# Shaping a nanobody against a CdiI immunity protein domain

A binder that covers a charged group on a protein displaces the water around it and must offer something in return. This site, on a CdiI immunity protein domain-containing protein, poses that problem repeatedly: aspartates and arginines lie among aromatic rings and small side chains, spread over helices and loops. The binder is a nanobody of 125 residues.

Target sequence: MTVPTYSVADRFASWERLICRLEPGWDGDDFYPISAYDNDLDSRDALDQVMRALPEEANEGPLGQLLARLDTRFRAATVPDPELSLRPWVRPTTERPEEELGEWWKRKPVRVPWPE

Starting nanobody: QVQLQESGGGLVQAGGSLRLSCAASGRTFSISSMGWFRQAPGKEREFVAAILLKFDATKYVDSVKGRFTISRDNSKNTVYLEMNSLKPEDTAVYYCGAKLNDLAISLRVEGYDYWGQGTQVTVSS

Structure prediction before any mutation:
């Protein structure tokens, strides 16, 4: 029986892969469409939900520290985007008030690689 | 864990058309993209076209834009390469590749985890 499951490790890997594309300024030759970016931000939302469901000591331990390091790297590779300039292509699957959105929805890559 | 089988190759006159198929079997739920590469004698395998299955996003090498179309049939886990206005320089063995998990189309052979056996396309004058 092969049922697809997204583990905590899979979600961390997805987040790190996105960050690794952002940090060098999109200098690879892979094609990474805006829809994949949108999907990876939704995946970070899902990871946020997973972390909230864990005991508090997990969030203060190695797993939470790793996520904080990755989020710091993401923040360093992005700029605030208060105008939400990547909408409608980049938006959470489930809409929420702006104050309830994770910071990743309110930032954009320093260099936006997608043509508009 | 993933097997790919190409079909549809053959001999065709310049200006003609062919449709290649690549059927995926096995643990196909992990496949994030599928693509076509080609290899002419004495040359390296080069990117032709690929599709990112979740979004139907496509990428083509410039030399085939407007002539080739990549598409897919979800119910069969099959991708197609419809080749029109074929030229002698399109002559090559065409390979289907599958990339797992990563939501990007790789333009390099090293980005693909599984390969088919290849199907020969020969375009004559």
């Amino acid at each position: 029986m092969t049922v697809p499951t997204y583990s905590v490790a899979d979600r961390f890997a997805s987040w790190e892969r996105l960050i690794c594309r952002l940090e060098p300024g999109w200098d690879g030759d892979d094609f990474y469409p805006i829809s994949a970016y949108d999907n990876d931000l939704d995946s970070r939302d899902a990871l946020d939900q997973v972390m909230r469901a864990l005991p508090e000591e997990a969030n203060e331990g190695p797993l939470g520290q790793l996520l904080a390091r990755l989020d710091t790297r993401f923040r360093a590779a992005t700029v605030p985007d208060p105008e939400l300039s990547l909408r409608p292509w980049v938006r959470p699957t489930t809409e929420r008030p702006e104050e309830e959105l994770g910071e990743w929805w309110k930032r954009k890559p320093v260099r936006v690689p997608w043509p508009e | 864990q993933v097997q790919l089988q190409e079909s549809g190759g053959g001999l065709v006159q310049a200006g003609g058309s062919l449709r290649l198929s690549c059927a995926a079997s096995g643990r196909t739920f992990s496949i994030s993209s599928m693509g076509w590469f080609r290899q002419a004698p004495g040359k390296e395998r080069e990117f032709v076209a690929a599709i990112l299955l979740k979004f139907d996003a496509t990428k083509y090498v410039d030399s085939v834009k407007g002539r080739f179309t990549i598409s897919r049939d979800n119910s069969k886990n099959t991708v197609y390469l419809e080749m029109n206005s074929l030229k002698p320089e399109d002559t090559a063995v065409y390979y289907c590749g599958a990339k797992l998990n990563d939501l990007a189309i790789s333009l390099r052979v090293e980005g693909y985890d599984y390969w088919g056996q290849g199907t020969q396309v020969t375009v004559s004058s």

Residues are numbered sequentially along each chain, without an antibody numbering scheme. Every structure, and every gain, loss or lack of change, is a computed estimate rather than a measurement. Each step modifies the working design, the best so far, and is compared with it.

## 1. A57I

Ala57, in the binder's CDR2, only grazes target Phe31 and Pro33. Substituting isoleucine is computed to be favorable and is carried forward. Ile57 rests against both loop residues, probably because its larger hydrocarbon side chain fills space that a methyl group leaves open. The gain comes although binder Lys99 loses its salt bridge to target Asp30; it also leaves the repulsive vicinity of Arg21.

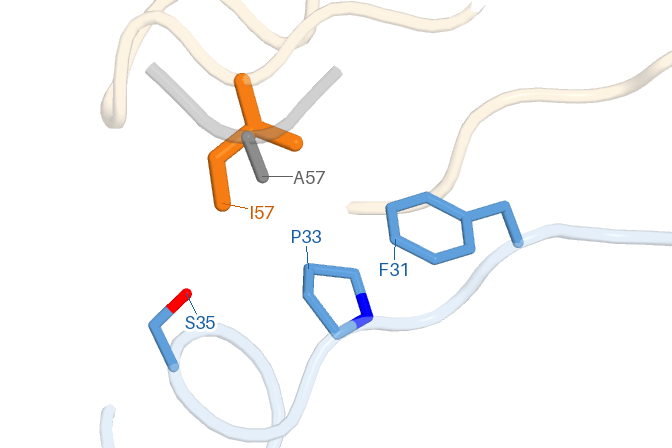
A57I beside target Phe31, Pro33 and Ser35, with the old side chain gray, the new one orange and target residues blue. The close-ups each come from a single predicted structure, whose polar contacts are dashed; the text counts only contacts that most of the models share.

## 2. N101D

Asn101 in CDR3 makes a backbone hydrogen bond with target Arg17. Aspartate is computed to be strongly unfavorable and is discarded. No reliable binding arrangement emerges. Although an acid might seem to suit Arg17, target Asp10 is also nearby and may repel it.

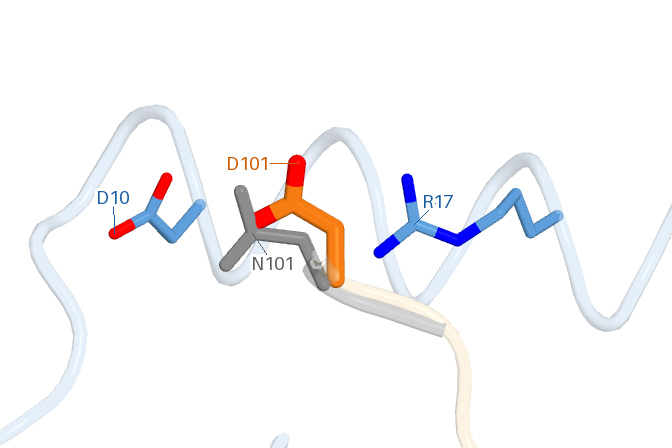
N101D laid onto the earlier design's pose, with target Asp10 and Arg17.

## 3. R108F

CDR3's Arg108 lies against target Asp29 and forms a salt bridge with it. With phenylalanine, the computed effect is highly unfavorable, so arginine stays. The variant cannot be placed with confidence, plausibly because a nonpolar ring offers the carboxylate no charged partner.

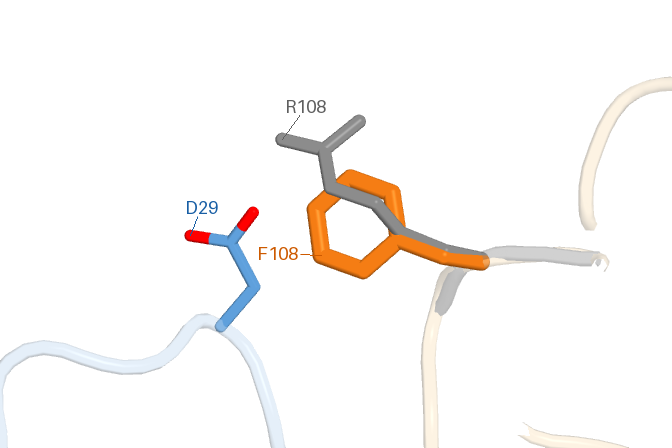
R108F superimposed on the earlier pose, near target Asp29.

## 4. S30I/N101Y/L103M

Ser30 in CDR1 has no consistent target contact. In CDR3, Asn101 has its backbone bond to target Arg17, and Leu103 lies against Ala36 and Asn39. Together the substitutions are computed to be favorable, and all three enter the working design.

Ile30 brushes target Tyr6, Tyr101 packs against Tyr6 and Asp10, and Met103 keeps only Ala36. Elsewhere, binder Phe55 loses contact with Ala36, and binder Asp102 loses its salt bridge to Arg17. Better coverage around Tyr6 may outweigh these losses, but this step cannot assign credit to any one substitution.

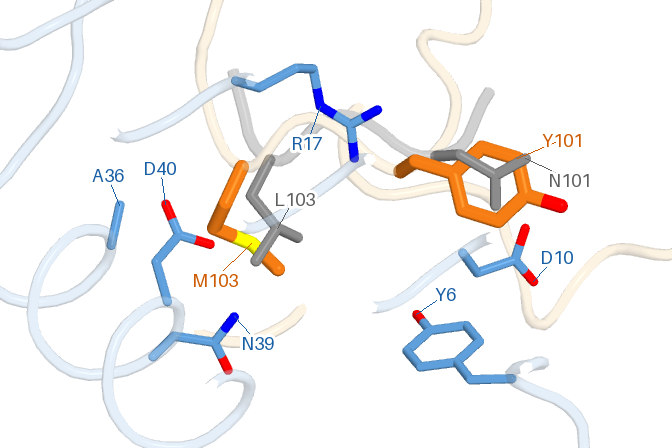
L103M and N101Y among target Tyr6, Asp10, Arg17, Ala36 and Asn39.

## 5. Y101T

Binder Tyr101 spans target Tyr6 and Asp10. Shortening it to threonine is computed to be unfavorable, and tyrosine is retained. Thr101 still meets Asp10 and hydrogen-bonds to Arg17, but no longer reaches Tyr6. The polar bond apparently fails to repay the lost packing.

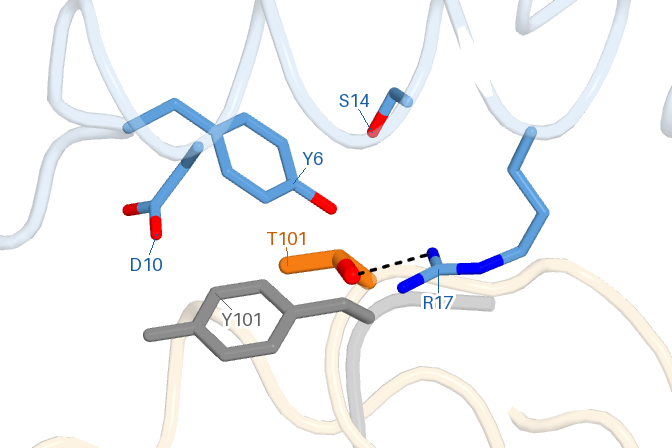
Y101T with target Tyr6, Asp10, Ser14 and Arg17.

## 6. D102Y/S106Y/L107K

In CDR3, Asp102 lies against target Arg17 and pairs with Arg21, despite the like charge of nearby Asp30. Ser106 and Leu107 lightly touch target Asp30 and Asp29, respectively. The combination is computed to be very unfavorable and is dropped. It yields no dependable model of the complex; the missing salt bridge and the bulk of two tyrosines are both possible causes.

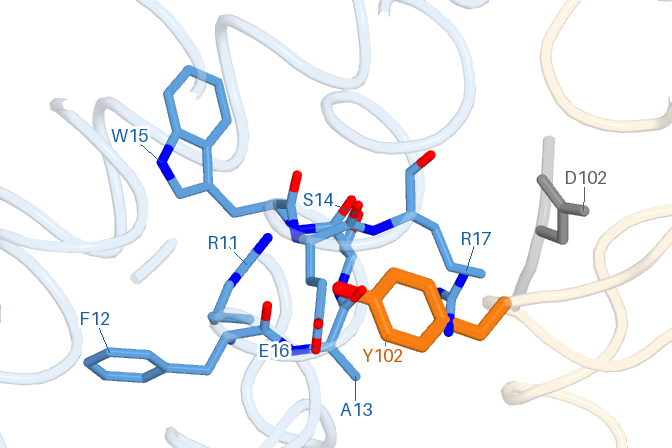
D102Y laid onto the earlier pose, beside the target stretch from Arg11 to Arg17.

## 7. L107K

Binder Leu107, in marginal contact with target Asp29, now becomes lysine alone. The computed effect is neutral, leaving the working design unchanged. Lys107 finds no lasting partner despite the neighboring acid, and binder Ile105 loses its packing on target Phe31. Lysine by itself therefore does not account for step 6.

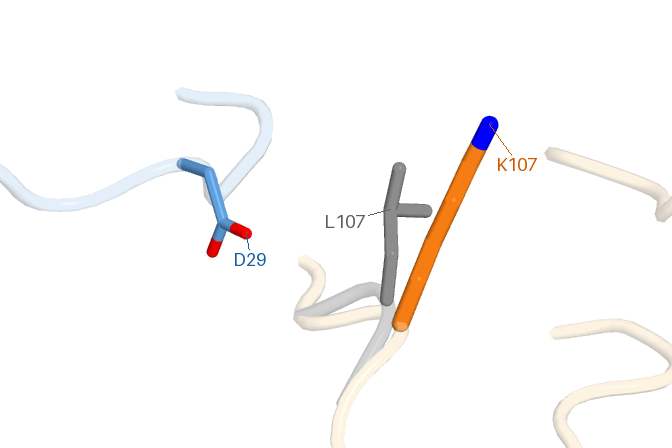
L107K near target Asp29.

## 8. F29W

Phe29 in CDR1 rests on target Thr5 and Tyr6. Tryptophan is computed to make little difference and is not adopted. Its larger ring lies on target Pro4 instead, apparently exchanging one contact for another of similar value.

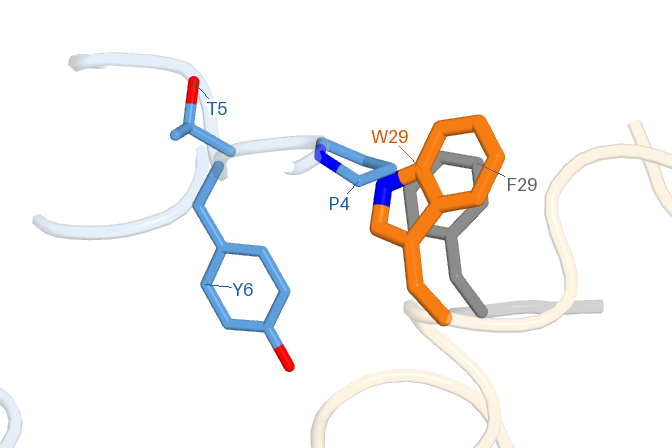
F29W alongside target Pro4, Thr5 and Tyr6.

## 9. Y101L

Leucine replaces binder Tyr101, which covers target Tyr6 and Asp10. The result is computed to be neutral, so tyrosine remains. Leu101 covers the same residues, while binder Ile30 settles against Tyr6 and binder Arg27 gains a salt bridge to Asp10 and a hydrogen bond to the Thr5 backbone. Comparison with threonine suggests that nonpolar reach matters more than aromaticity, although the neighbors may be compensating.

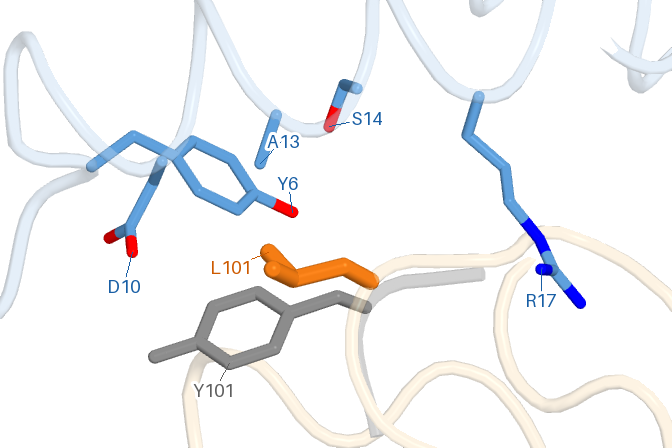
Y101L with target Tyr6, Asp10, Ala13, Ser14 and Arg17.

## 10. K59L/A104P/R108G

Lys59 in CDR2 lies on target Phe31. In CDR3, Ala104 fits against target Asp30 and Tyr32, and Arg108 pairs with Asp29. This set is computed to be strongly unfavorable and is rejected. Its placement on the target is uncertain. Losing Arg108 echoes step 3, but proline could also distort CDR3, and the effects cannot be separated.

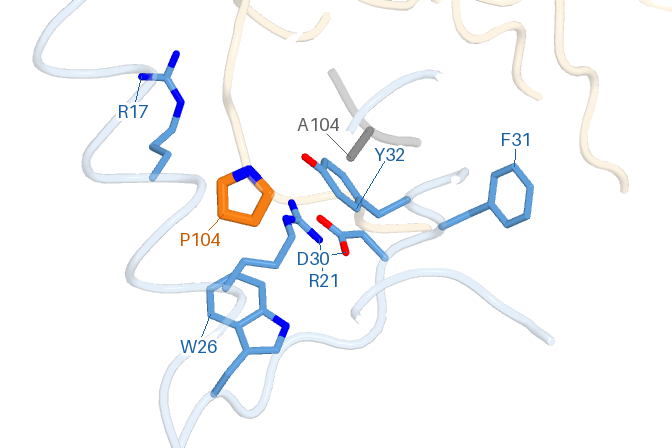
A104P overlaid on the earlier pose, with target residues including Asp30, Phe31 and Tyr32.

## 11. F55W

CDR2's Phe55 sits against target Ser35 and Asn39. Enlarging it to tryptophan has no appreciable computed effect, and phenylalanine is kept. Trp55 preserves these contacts and adds Ala36, so the helix seems to accommodate a larger ring without rewarding it.

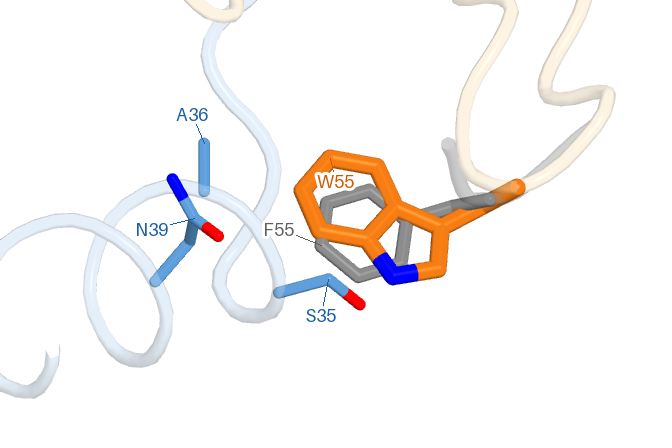
F55W against target Ser35, Ala36 and Asn39.

## 12. F55H/K59I/S106E

Binder Phe55 contacts target Ser35 and Asn39, Lys59 contacts Phe31, and Ser106 skims Asp30. Changing all three is computed to be highly unfavorable, and none is carried forward. No convincing complex results. Glutamate could be repelled by Asp30, though the more polar ring at 55 or the branched side chain at 59 may contribute.

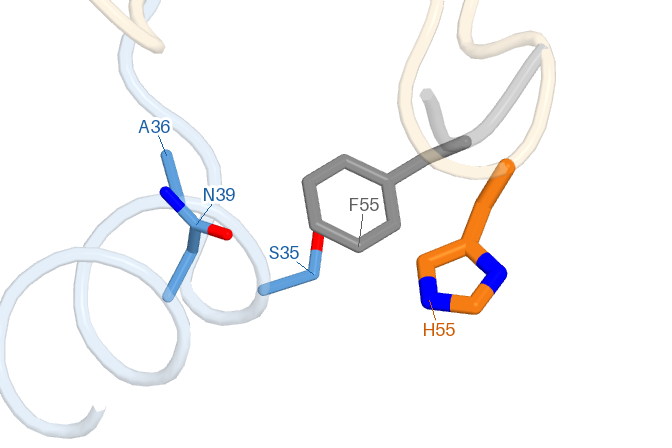
F55H laid onto the earlier pose, with target Ser35, Ala36 and Asn39.

## 13. I30P

Ile30 in CDR1 just reaches target Tyr6. Proline is computed to be neutral, and the working design stands. Pro30 makes the same faint contact, suggesting that the interface depends little on this side chain.

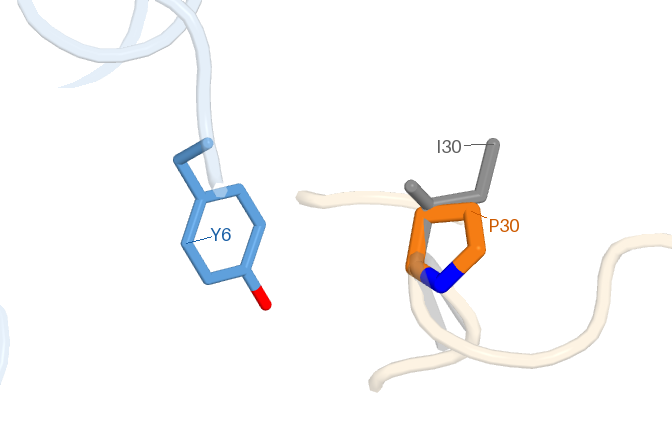
I30P near target Tyr6.

## 14. F29P

Proline next replaces binder Phe29, which lies on target Thr5 and Tyr6. The substitution is computed to be unfavorable and is set aside. Pro29 only grazes target Pro4, although binder Ile30 packs against Tyr6 and binder Asp102 regains its salt bridge to Arg17. Lost contact, or proline's constraint on the CDR1 backbone, could explain the decline.

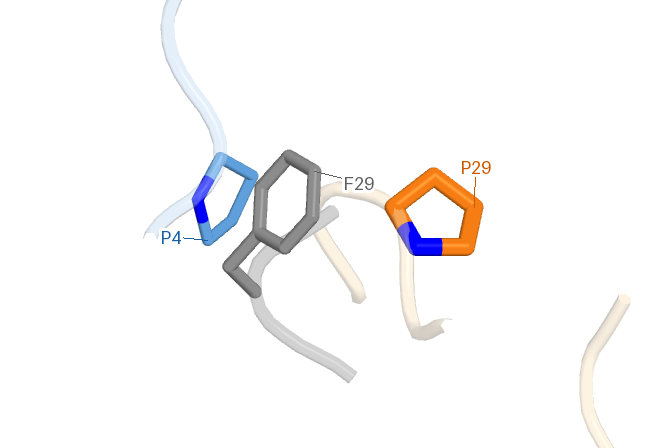
F29P near target Pro4, with the old binder laid onto the new pose.

## 15. F55R

Binder Phe55, against target Ser35 and Asn39, becomes arginine. The computed outcome is very unfavorable, so the ring stays. The variant has no well-defined position on the target. Since tryptophan is tolerated, size is a less likely cause than putting a flexible, charged group where a flat nonpolar face sat.

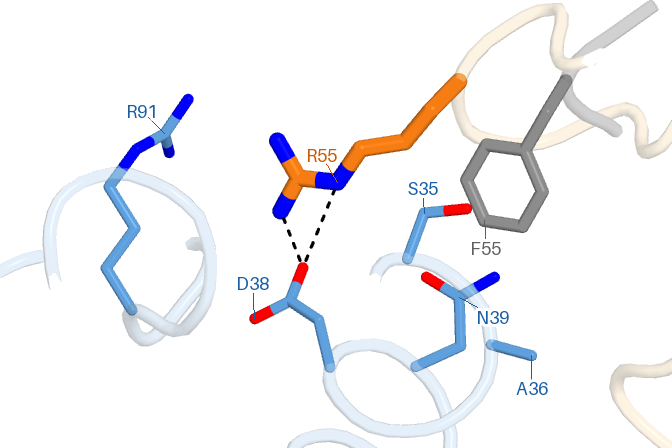
F55R superimposed on the earlier pose, with target Ser35, Ala36, Asp38, Asn39 and Arg91.

## 16. F29Q

Glutamine takes the place of binder Phe29 beside target Thr5 and Tyr6. It is computed to be neutral and is not adopted. Gln29 makes only slight contact with Thr5, and binder Asp102 again pairs with Arg17. The ring thus appears dispensable, which points toward backbone constraint as proline's problem in step 14.

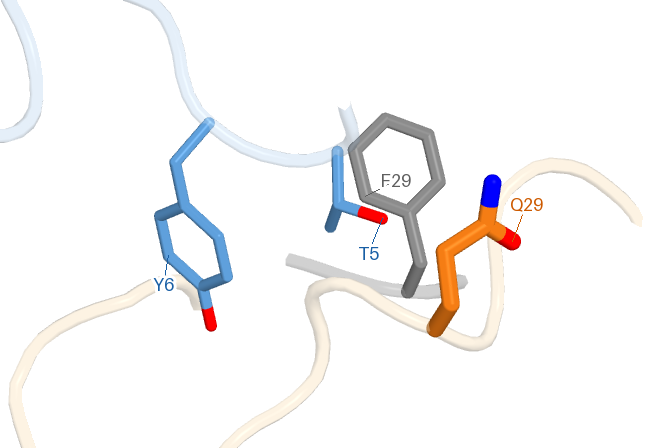
F29Q beside target Thr5 and Tyr6.

## 17. F29E/Y101H/A104P

Binder Phe29 contacts target Thr5 and Tyr6, Tyr101 contacts Tyr6 and Asp10, and Ala104 contacts Asp30 and Tyr32. The triple substitution is computed to be strongly unfavorable and is discarded. No trustworthy arrangement is found. A104P also appears in step 10, making it a suspect, but it is never tested alone.

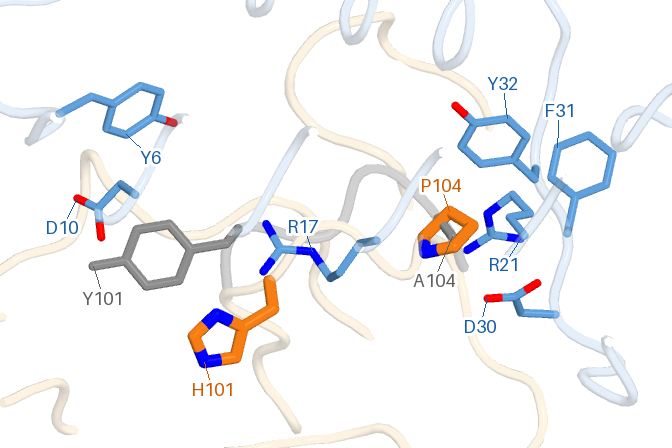
A104P and Y101H laid onto the earlier pose, with target residues including Tyr6, Asp10, Asp30 and Tyr32.

## 18. L107F

Leu107 in CDR3 makes only glancing contact with target Asp29. Phenylalanine is computed to be favorable and joins the working design. Phe107 packs against target Asp30 and Phe31. Its broad ring probably covers loop surface that neither leucine nor lysine engages.

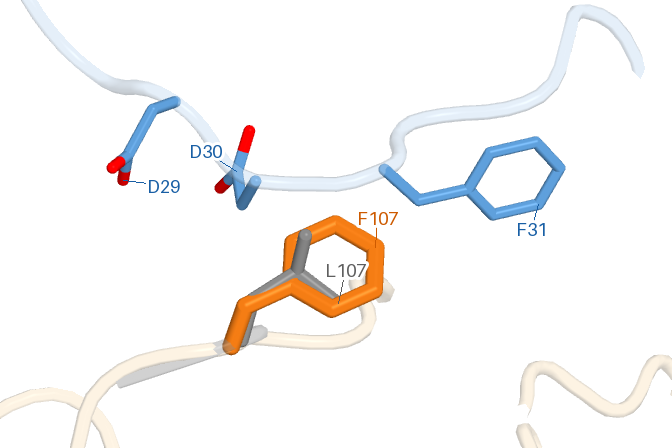
L107F with target Asp29, Asp30 and Phe31.

## What the target asks of a binder

The best design overall carries S30I/A57I/N101Y/L103M/L107F. It is computed to be far more favorable than the starting nanobody, and its interface is modelled with confidence.

Final nanobody: QVQLQESGGGLVQAGGSLRLSCAASGRTFIISSMGWFRQAPGKEREFVAAILLKFDITKYVDSVKGRFTISRDNSKNTVYLEMNSLKPEDTAVYYCGAKLYDMAISFRVEGYDYWGQGTQVTVSS

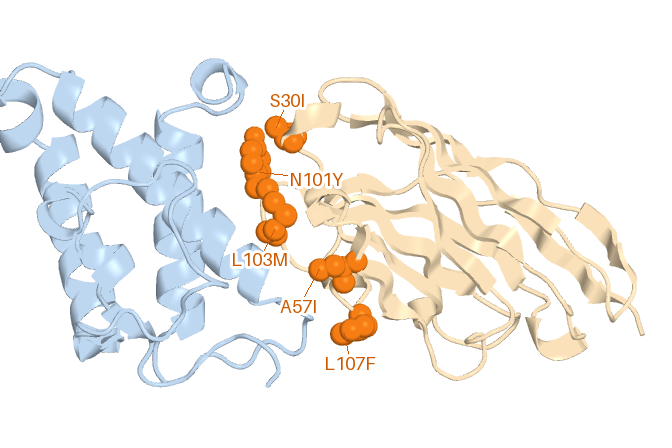
The final complex, with the target pale blue, the binder pale orange and side chains that differ from the start as orange spheres.

The predictions favor nonpolar packing on the target loop around Phe31 and Pro33. Binder Ile57 and Phe107 each improve the design individually, joining Leu52, Lys59 and Ile105, whose backbone hydrogen-bonds to that of Phe31. Along the adjoining helix, binder position 55 favors phenylalanine or tryptophan over Ser35, while Met103 meets Ala36 and Lys54 hydrogen-bonds to Asn39. Position 101 favors a side chain that reaches target Tyr6, either leucine or tyrosine; the final Tyr101 also hydrogen-bonds to Asp10.

Charges appear to need precise placement. The final model pairs binder Arg27 with target Asp10, and binder Asp102 with target Arg21. Arg108 is worth keeping beside target Asp29, although it ends with packing contact rather than a salt bridge.

Binder positions 29 and 30 are more permissive, apart from proline at 29. The predictions also disfavor aspartate or threonine at 101, arginine at 55 and phenylalanine at 108. Proline at 104 and changes at 59, 102 and 106 deserve caution, but the evidence against them comes only from combined substitutions.